# A helical minibinder against the transcription elongation factor GreAB

## The starting design

The starting design is a helical minibinder of 75 residues, modelled against the transcription elongation factor GreAB from Maribacter (the sequence used may be one domain of it). All structures and effects described here come from computation and interface scoring, with no experimental measurement.

Target: MGKNVLIVEQKEYVLIKRAINLSTFIQDMTLKAILERYSVALETAKIISESDMPKNIIRINSKVTIEYPDGKLETFQLALPSELGINQNKLSIFTDKGALVFGRMEGISINSTSMQTSERFIIKEVRQRSNNIGLDMVL

Starting binder: NEEELSEKKKEAVKKMRKYVKKEVRETKKKFNKKERKIFNELLKRIEKSNSQEELLSLFIKALEIAEQLEEERKQ

This is the structural model for those sequences.
């Protein structure tokens, strides 16, 4: 019946919606497709307050470990593009892999066969950053 | 052809820069003179940018800073 609906914190939802407004200018087809994917996914997203966000949902700044079919593990911190120049192990939410995991629950298997190349992995572990500081968006 | 695509890309960057400048200027208006200094620095970088990835990043940075300043005011 329903598919895996994204679960998104209120301020993160607003930030991503504002970023999506830039898609009309974007000429890079990969970035444009990622923003448009978010636009579609957010139409059915469950939007939850900071205080109600489950700890096992991937958010901006979550530390994520994924497991590939061959057993290989990869660990990264999901981040805003403005933060990428600071740390080697950060992955922007506006990348293919970032978009596949954002708003998803620990333990979910990802099987993507859309316009992107096949991606298959399990979200093995989600760890939240210690302060869990959400973003307050200025409107 | 290559020349037409390059001009189309330059125009898209120009339109994006104009939009991002407008949004950051509107965001800046919510803050006092001292707080506005960081937004003015971001606007300088936005003006010089010819990269859509950089413009996206600078836009997001402005939104983050606005959030931080809003939180500081509540405390």
């Amino acid at each position: 019946m329903g598919k895996n609906v994204l679960i998104v914190e209120q301020k993160e939802y607003v930030l991503i919606k504002r970023a999506i407004n830039l898609s009309t200018f974007i000429q890079d087809m990969t970035l444009k497709a990622i923003l448009e994917r978010y636009s579609v996914a957010l139409e059915t997203a469950k939007i939850i307050s900071e205080s109600d966000m489950p700890k096992n949902i991937i958010r901006i700044n979550s530390k994520v470990t994924i497991e590939y079919p061959d057993g290989k593990l990869e660990t990264f911190q999901l981040a805003l593009p403005s933060e990428l120049g600071i740390n080697q192990n950060k992955l922007s939410i506006f990348t293919d892999k970032g978009a596949l995991v954002f708003g998803r629950m620990e333990g979910i298997s990802i099987n993507s066969t859309s316009m992107q190349t096949s991606e298959r992995f399990i979200i093995k572990e989600v760890r939240q950053r210690s302060n869990n500081i959400g973003l307050d968006m200025v409107l | 052809n290559e020349e037409e695509l390059s001009e189309k890309k330059k125009e898209a960057v120009k339109k994006m820069r104009k939009y991002v400048k407008k949004e950051v200027r509107e965001t800046k208006k919510k803050f006092n003179k001292k707080e506005r200094k960081i937004f003015n620095e971001l606007l300088k970088r936005i003006e010089k940018s010819n990269s859509q990835e950089e413009l996206l990043s600078l836009f997001i940075k402005a939104l983050e800073i606005a959030e931080q300043l809003e939180e500081e005011r509540k405390q």

The binder meets the target mainly through helices 1 and 3. On helix 1, M16, Y19 and V20 cover a nonpolar surface formed by target L22, F25 and I26, and E23 forms a salt bridge with target R18. On helix 3, L56, F59, I60 and L63 lie against target residues that include L15, R18, A19, L22, L31 and F94. Binder Q52 hydrogen bonds to the backbone of target F25 and Q27, and binder K61 pairs with target E83.

Each step makes one or more substitutions in the binder and is compared with the best design so far. Substitutions are carried forward only where stated.

## The contact faces of helices 3 and 1

Step 1 makes E53D/E64G, and the rank is essentially unchanged. Binder residue 53 remains near the like charge of target D28. Glycine at 64 gives up the glutamate's packing against target L80 and only grazes target L135, and the salt bridge from binder K61 to target E83 is lost. The substitutions may each matter little, or they may offset one another.

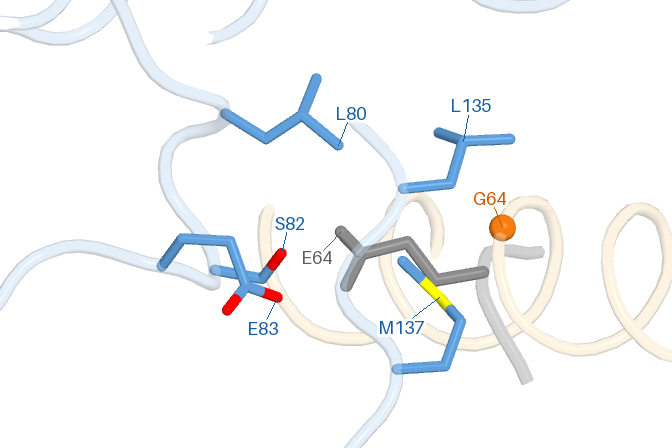
E64G near target L80, E83 and L135, with the old side chain in gray, the new in orange and target residues in blue, as in all close-ups. Only one of the repeated predictions is pictured each time, with dashes for its possible hydrogen bonds; the text counts only contacts that most of the models share.

In step 2, L63D ranks lower. The aspartate keeps the leucine's contact with target R18 and adds a salt bridge to it, while binder E64 shifts from target L80 to I133. The new ion pair apparently does not repay the cost of replacing a nonpolar side chain with a charge that must shed water to enter the interface.

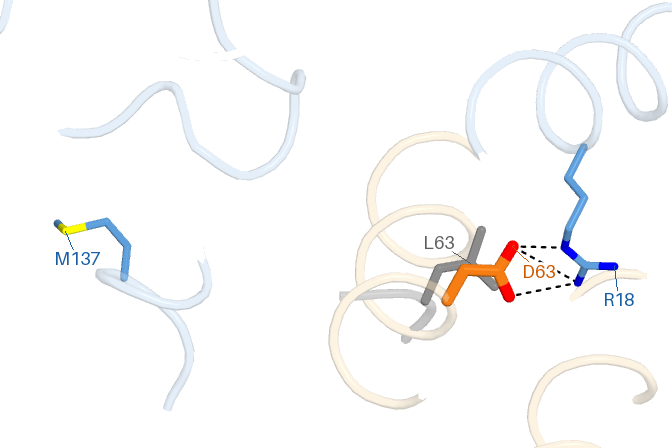
L63D with target R18 and M137.

With F59N, step 3, predicted affinity falls sharply. The phenylalanine on helix 3 lies against both target R18 and L22, whereas asparagine reaches only L22. An aromatic ring can cover the long arginine side chain and the neighbouring leucine together, which a small polar amide probably cannot do.

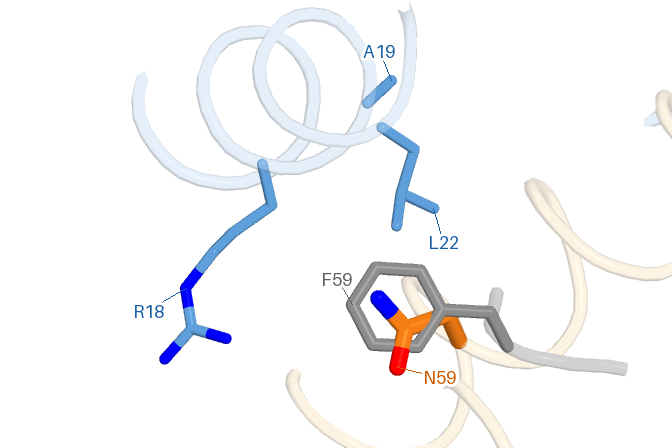
F59N with target R18, A19 and L22.

Step 4, M16R, is far inferior by the score. The methionine on helix 1 rests against target L22, F25 and I26. The arginine variant cannot be placed reliably on the target, so its contacts are unknown. A plausible reason is that a charged group is poorly accommodated among these nonpolar residues.

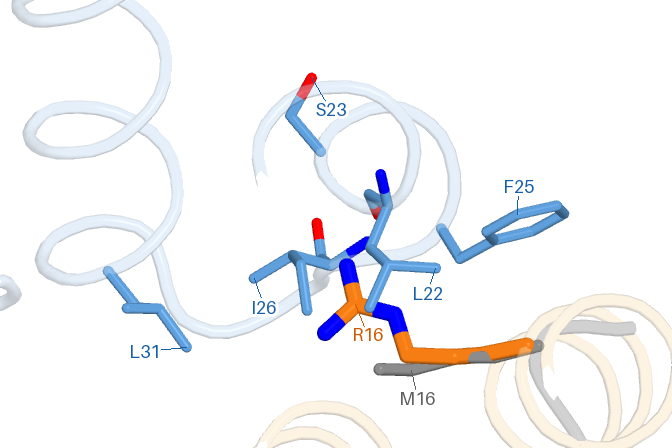
M16R, with the variant laid onto the earlier design's pose, beside target L22, F25 and I26.

Step 5 makes E53D alone, which ranks higher and becomes the best design so far. The shorter acid is still close to target D28. Elsewhere, binder E64 gains contact with target E83, binder K74 approaches the like charge of target K11, and binder L56 loses target F94. These contacts do not explain the gain. Comparison with step 1 suggests that E64G cancels the benefit there.

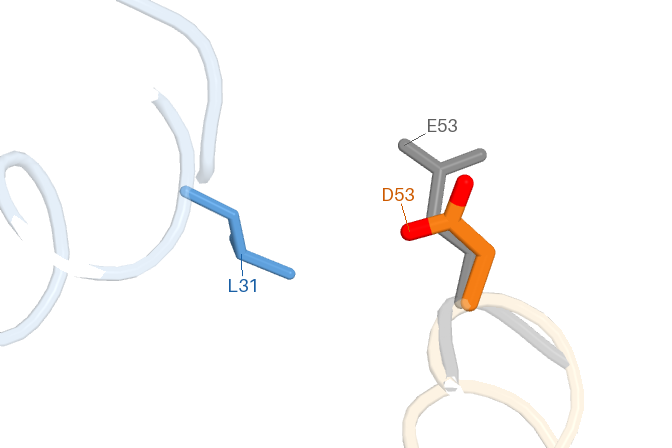
E53D with target L31.

## Along helix 3 and at the margins

Predicted affinity rises with L63V/E67L in step 6, and both substitutions are carried forward with E53D. Valine at 63 keeps contact with target R18 and adds L15. Leucine at 67 gives up a salt bridge to target K11 but still lies along that side chain and also reaches V14. Binder S57 gains a hydrogen bond to the backbone of target S82. Broader nonpolar coverage of the target helix seems to outweigh the lost ion pair, although neither substitution can be credited separately.

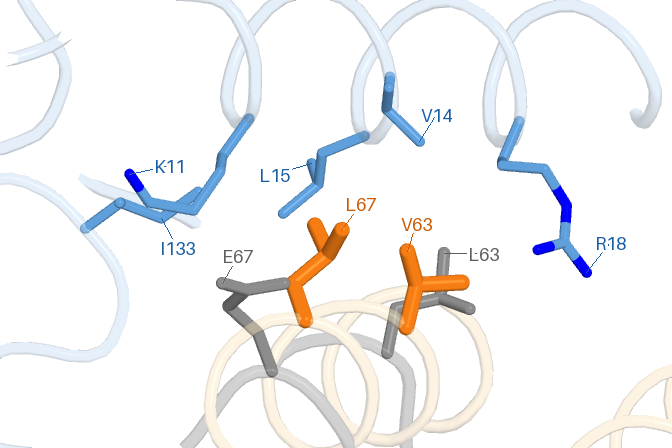
L63V/E67L with target K11, V14, L15 and R18.

Q68N, in step 7, leaves the score about where it was. The glutamine only brushes target I133, and the asparagine is similarly marginal against I133 and G134. Shortening an amide at this edge of the interface appears to matter little.

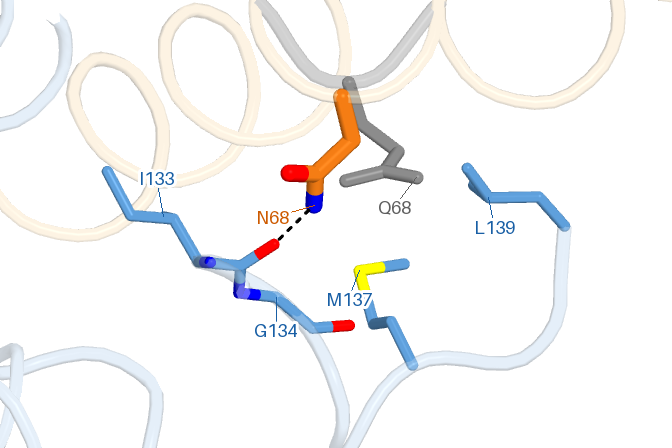
Q68N with target I133 and G134.

In step 8, K9A/I60G ranks much lower. Binder K9 has only a faint contact with target Q27, and alanine has no lasting one. Binder I60 sits among target L15, A19 and L80, whereas glycine makes only weak contact with L15 and L80. Position 60 is the likelier cause, since glycine removes nonpolar packing and tends to destabilise a helix, but the two changes are not separated.

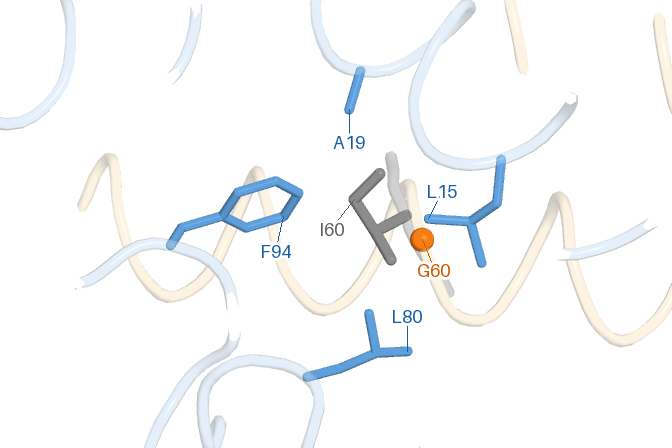
I60G with target L15, A19, L80 and F94.

The L56N/I65V variant of step 9 is inferior by the score. In the best design so far, binder L56 contacts target L31, and the asparagine meets L22 instead. Valine at 65 loses the isoleucine's contact with target M137, and the hydrogen bond from binder S57 to target S82 disappears. A polar amide in the nonpolar surroundings of position 56 is a plausible liability, though this step alone cannot assign the loss.

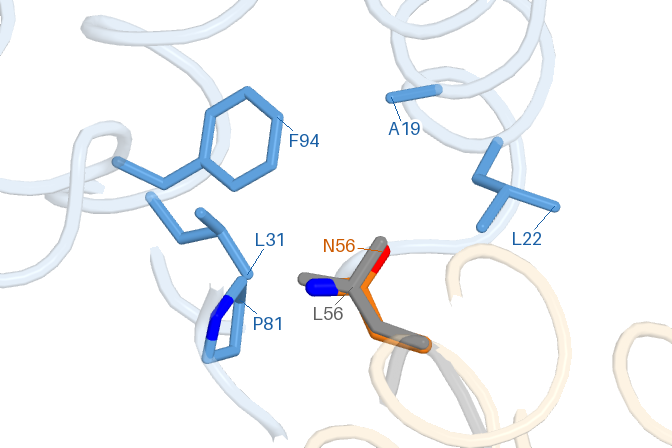
L56N with target A19, L22, L31, P81 and F94.

Step 10 makes K9Q/S49A, with no appreciable change in predicted affinity. Glutamine at 9 drops the faint contact with target Q27, and binder loop residue 49 has no persistent target contact as either serine or alanine. Other contacts rearrange with no net effect. The apparent tolerance at position 9 supports I60G as the main cause of the fall in step 8.

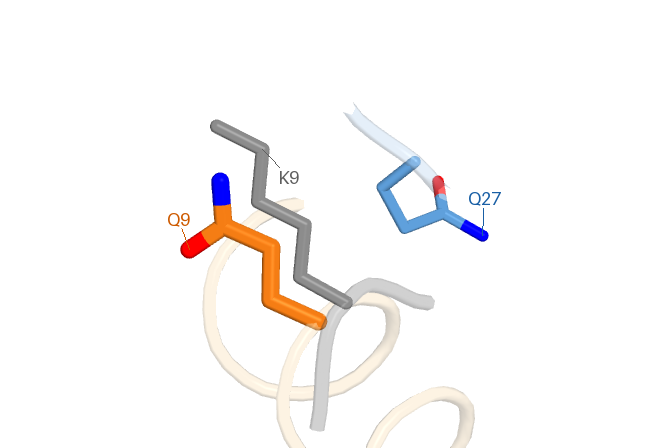
K9Q with target Q27.

E64R ranks about level with the best design so far in step 11. The glutamate contacts target L80, hydrogen bonds to the backbone of G134 and lies near the like charge of E83. Arginine keeps L80, bonds to the backbone of target I133 and forms a salt bridge with E83. However, binder K61 loses its own bridge to that residue, so the charge reversal may simply exchange one ion pair for another.

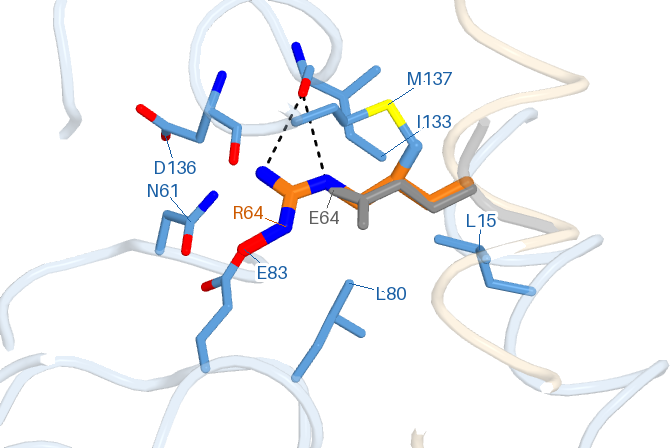
E64R with target L80, E83 and I133.

In step 12, A12F/K15L is neither superior nor inferior by the score. On helix 1, phenylalanine at 12 keeps the alanine's contact with target Q27 and adds F25, while leucine at 15 meets F25 as the lysine does. More nonpolar surface at this rim brings no evident benefit, perhaps because it remains partly exposed to solvent.

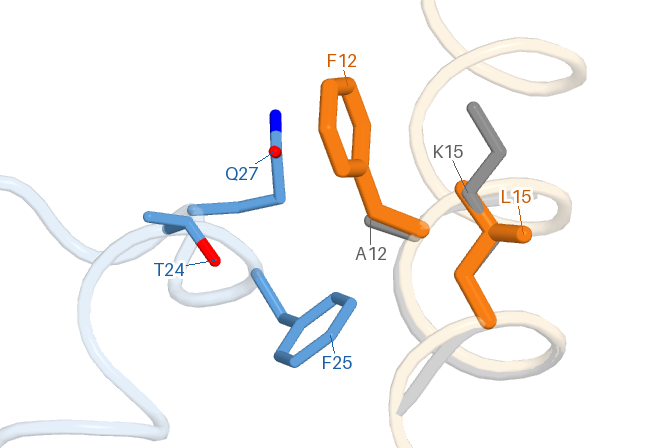
A12F/K15L with target T24, F25 and Q27.

Step 13 makes I65V alone, and the rank holds steady. The smaller side chain again loses target M137, so that contact seems dispensable. Because the parent design is the same as in step 9, the result points to L56N as the source of that earlier loss.

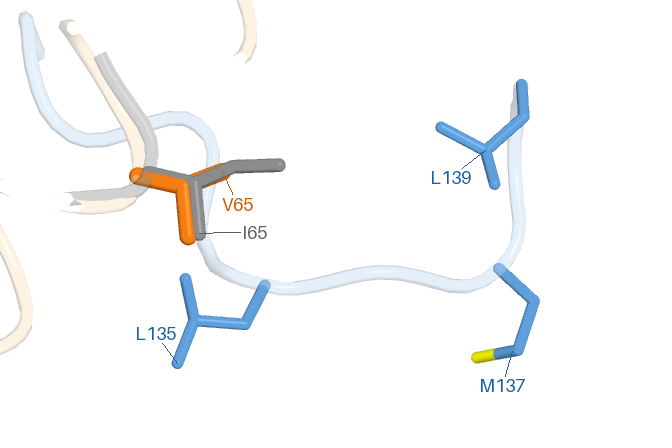
I65V with target L135, M137 and L139.

Predicted affinity stays about the same with E64S in step 14. Serine gives up the glutamate's packing and backbone hydrogen bond, keeping only light contact with target L15, L80, I133 and G134. It also removes the like charge near target E83, which may compensate. In this background, position 64 accepts an acidic, a basic or a small polar side chain.

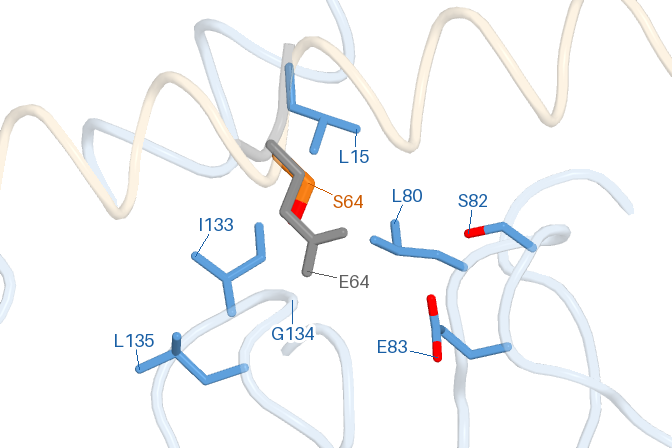
E64S with target L15, L80, E83, I133 and G134.

## Target R18 and the adjoining nonpolar pocket

Step 15, E23F/F59Y, gives a comparable rank. Phenylalanine at 23 replaces the salt bridge to target R18 with packing against it. Tyrosine at 59 preserves the ring's contacts with target R18 and L22 and adds a hydrogen bond to the R18 backbone. The result is consistent with either aromatic residue serving at 59, although opposing effects of the two substitutions cannot be excluded.

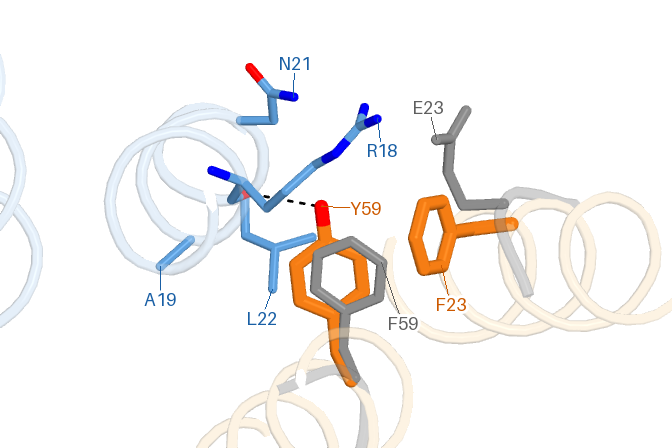
E23F/F59Y with target R18, A19, N21 and L22.

With Q52M/F59R in step 16, predicted affinity falls steeply. Methionine at 52 touches target F25 but cannot make the glutamine's hydrogen bonds to the backbone of F25 and Q27. Arginine at 59 keeps target L22 but puts a positive charge beside target R18, whose salt bridge with binder E23 is lost. Either substitution could be costly, and their shares are unresolved.

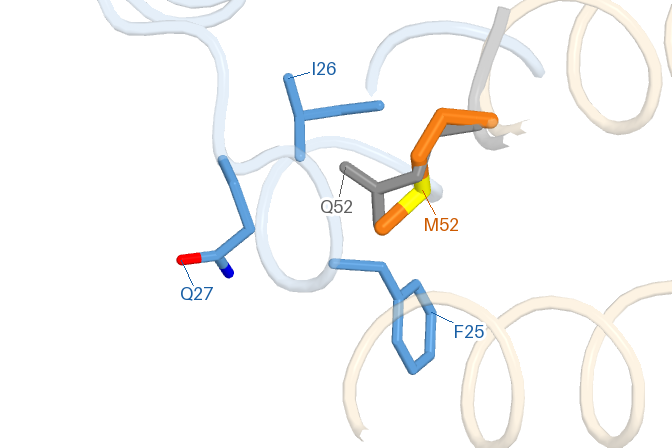
Q52M with target F25, I26 and Q27.

F59V/I65E, step 17, ranks far lower. Valine at 59 loses target R18 and scarcely reaches L22, and glutamate at 65 loses target M137. That last contact is dispensable in step 13, so the missing ring is the likelier cause, though the new charge at 65 may contribute. Being nonpolar is apparently not enough at 59 without the size and flat face of an aromatic residue.

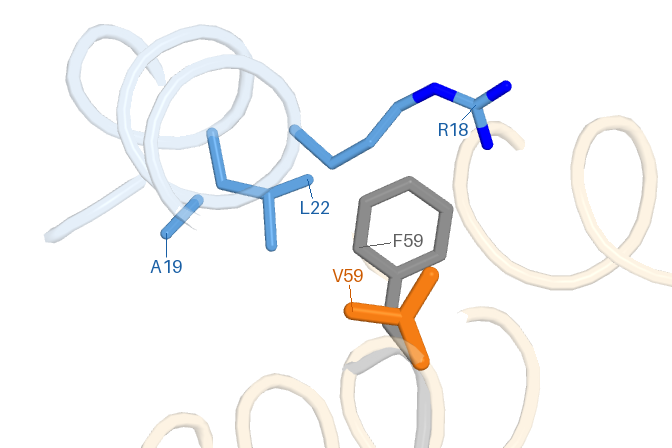
F59V with target R18, A19 and L22.

In step 18, T27D/L56F is superior by the score, and both substitutions are carried forward. Threonine at 27 on helix 1 hardly reaches target R18, whereas aspartate forms a salt bridge with it. Where the leucine at 56 contacts target L31, phenylalanine extends to A19, L22, I26, L31, L35, P81 and F94. The ring appears to fill this nonpolar pocket more completely, and the acid complements the arginine, but neither is tested alone.

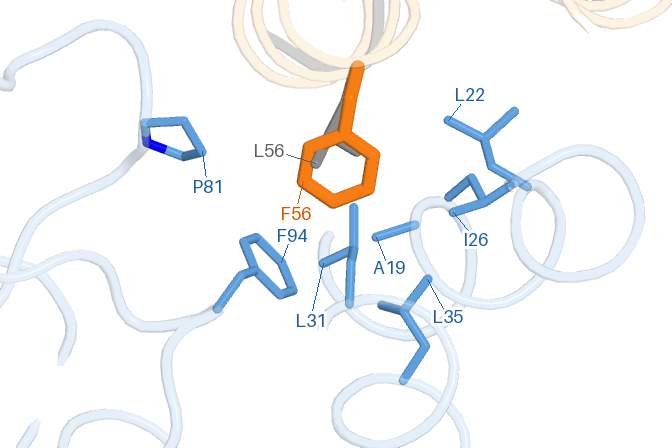
L56F with target A19, L22, I26, L31, L35, P81 and F94.

Step 19 makes I60V, and predicted affinity is little changed. Valine retains target L15, L80 and F94 but loses A19. Elsewhere, binder M16 and V20 gain contact with target L22, and binder K61 loses its salt bridge. A smaller branched side chain seems to preserve enough of the packing that is lost with glycine.

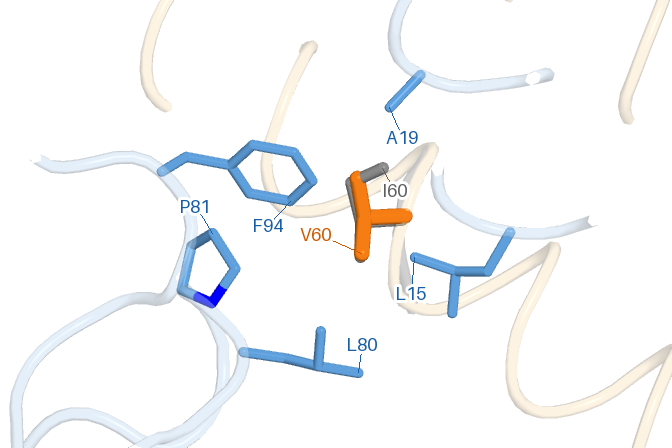
I60V with target L15, A19, L80 and F94.

## The interface as a whole

The best design overall is that of step 18, which carries T27D/E53D/L56F/L63V/E67L. It ranks far higher than the starting design, and its interface is predicted with confidence.

Final binder: NEEELSEKKKEAVKKMRKYVKKEVREDKKKFNKKERKIFNELLKRIEKSNSQDELFSLFIKAVEIALQLEEERKQ

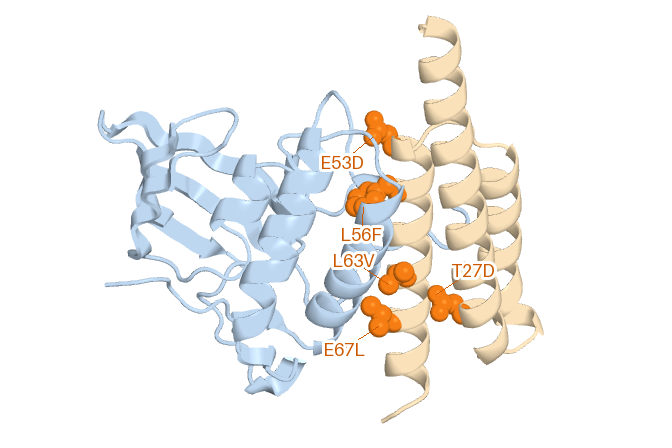
The whole final complex, with the target in pale blue, the binder in pale orange and the side chains that differ from the start as orange spheres.

The predictions favor a continuous nonpolar face on binder helix 3. Position 56 suits a large hydrophobic residue, with phenylalanine reaching the pocket around target L31, L35 and F94. Position 59 calls for an aromatic ring across target R18 and L22, and position 60 for a branched aliphatic residue against target L15 and L80. Valine at 63 and leucine at 67, favored as a pair, extend this face toward target V14 and K11. On helix 1, methionine at 16 suits the surface at target F25 and I26.

Polar contacts border this core. In the highest-ranked design, binder E23 and D27 pair with target R18, and binder Q52 bonds to the target backbone at F25 and Q27. Aspartate is favored over glutamate at 53, for reasons the contacts leave open. The changes tried at binder positions 12, 15, 49, 64 and 68 bring no gain, and positions 9 and 65 also appear to contribute little.

The predictions disfavor arginine at 16, asparagine at 56, non-aromatic residues at 59 and, probably, glycine at 60. They also disfavor aspartate at 63 despite its salt bridge, which suggests that charges for target R18 are better supplied from helix 1, leaving the central face of helix 3 nonpolar.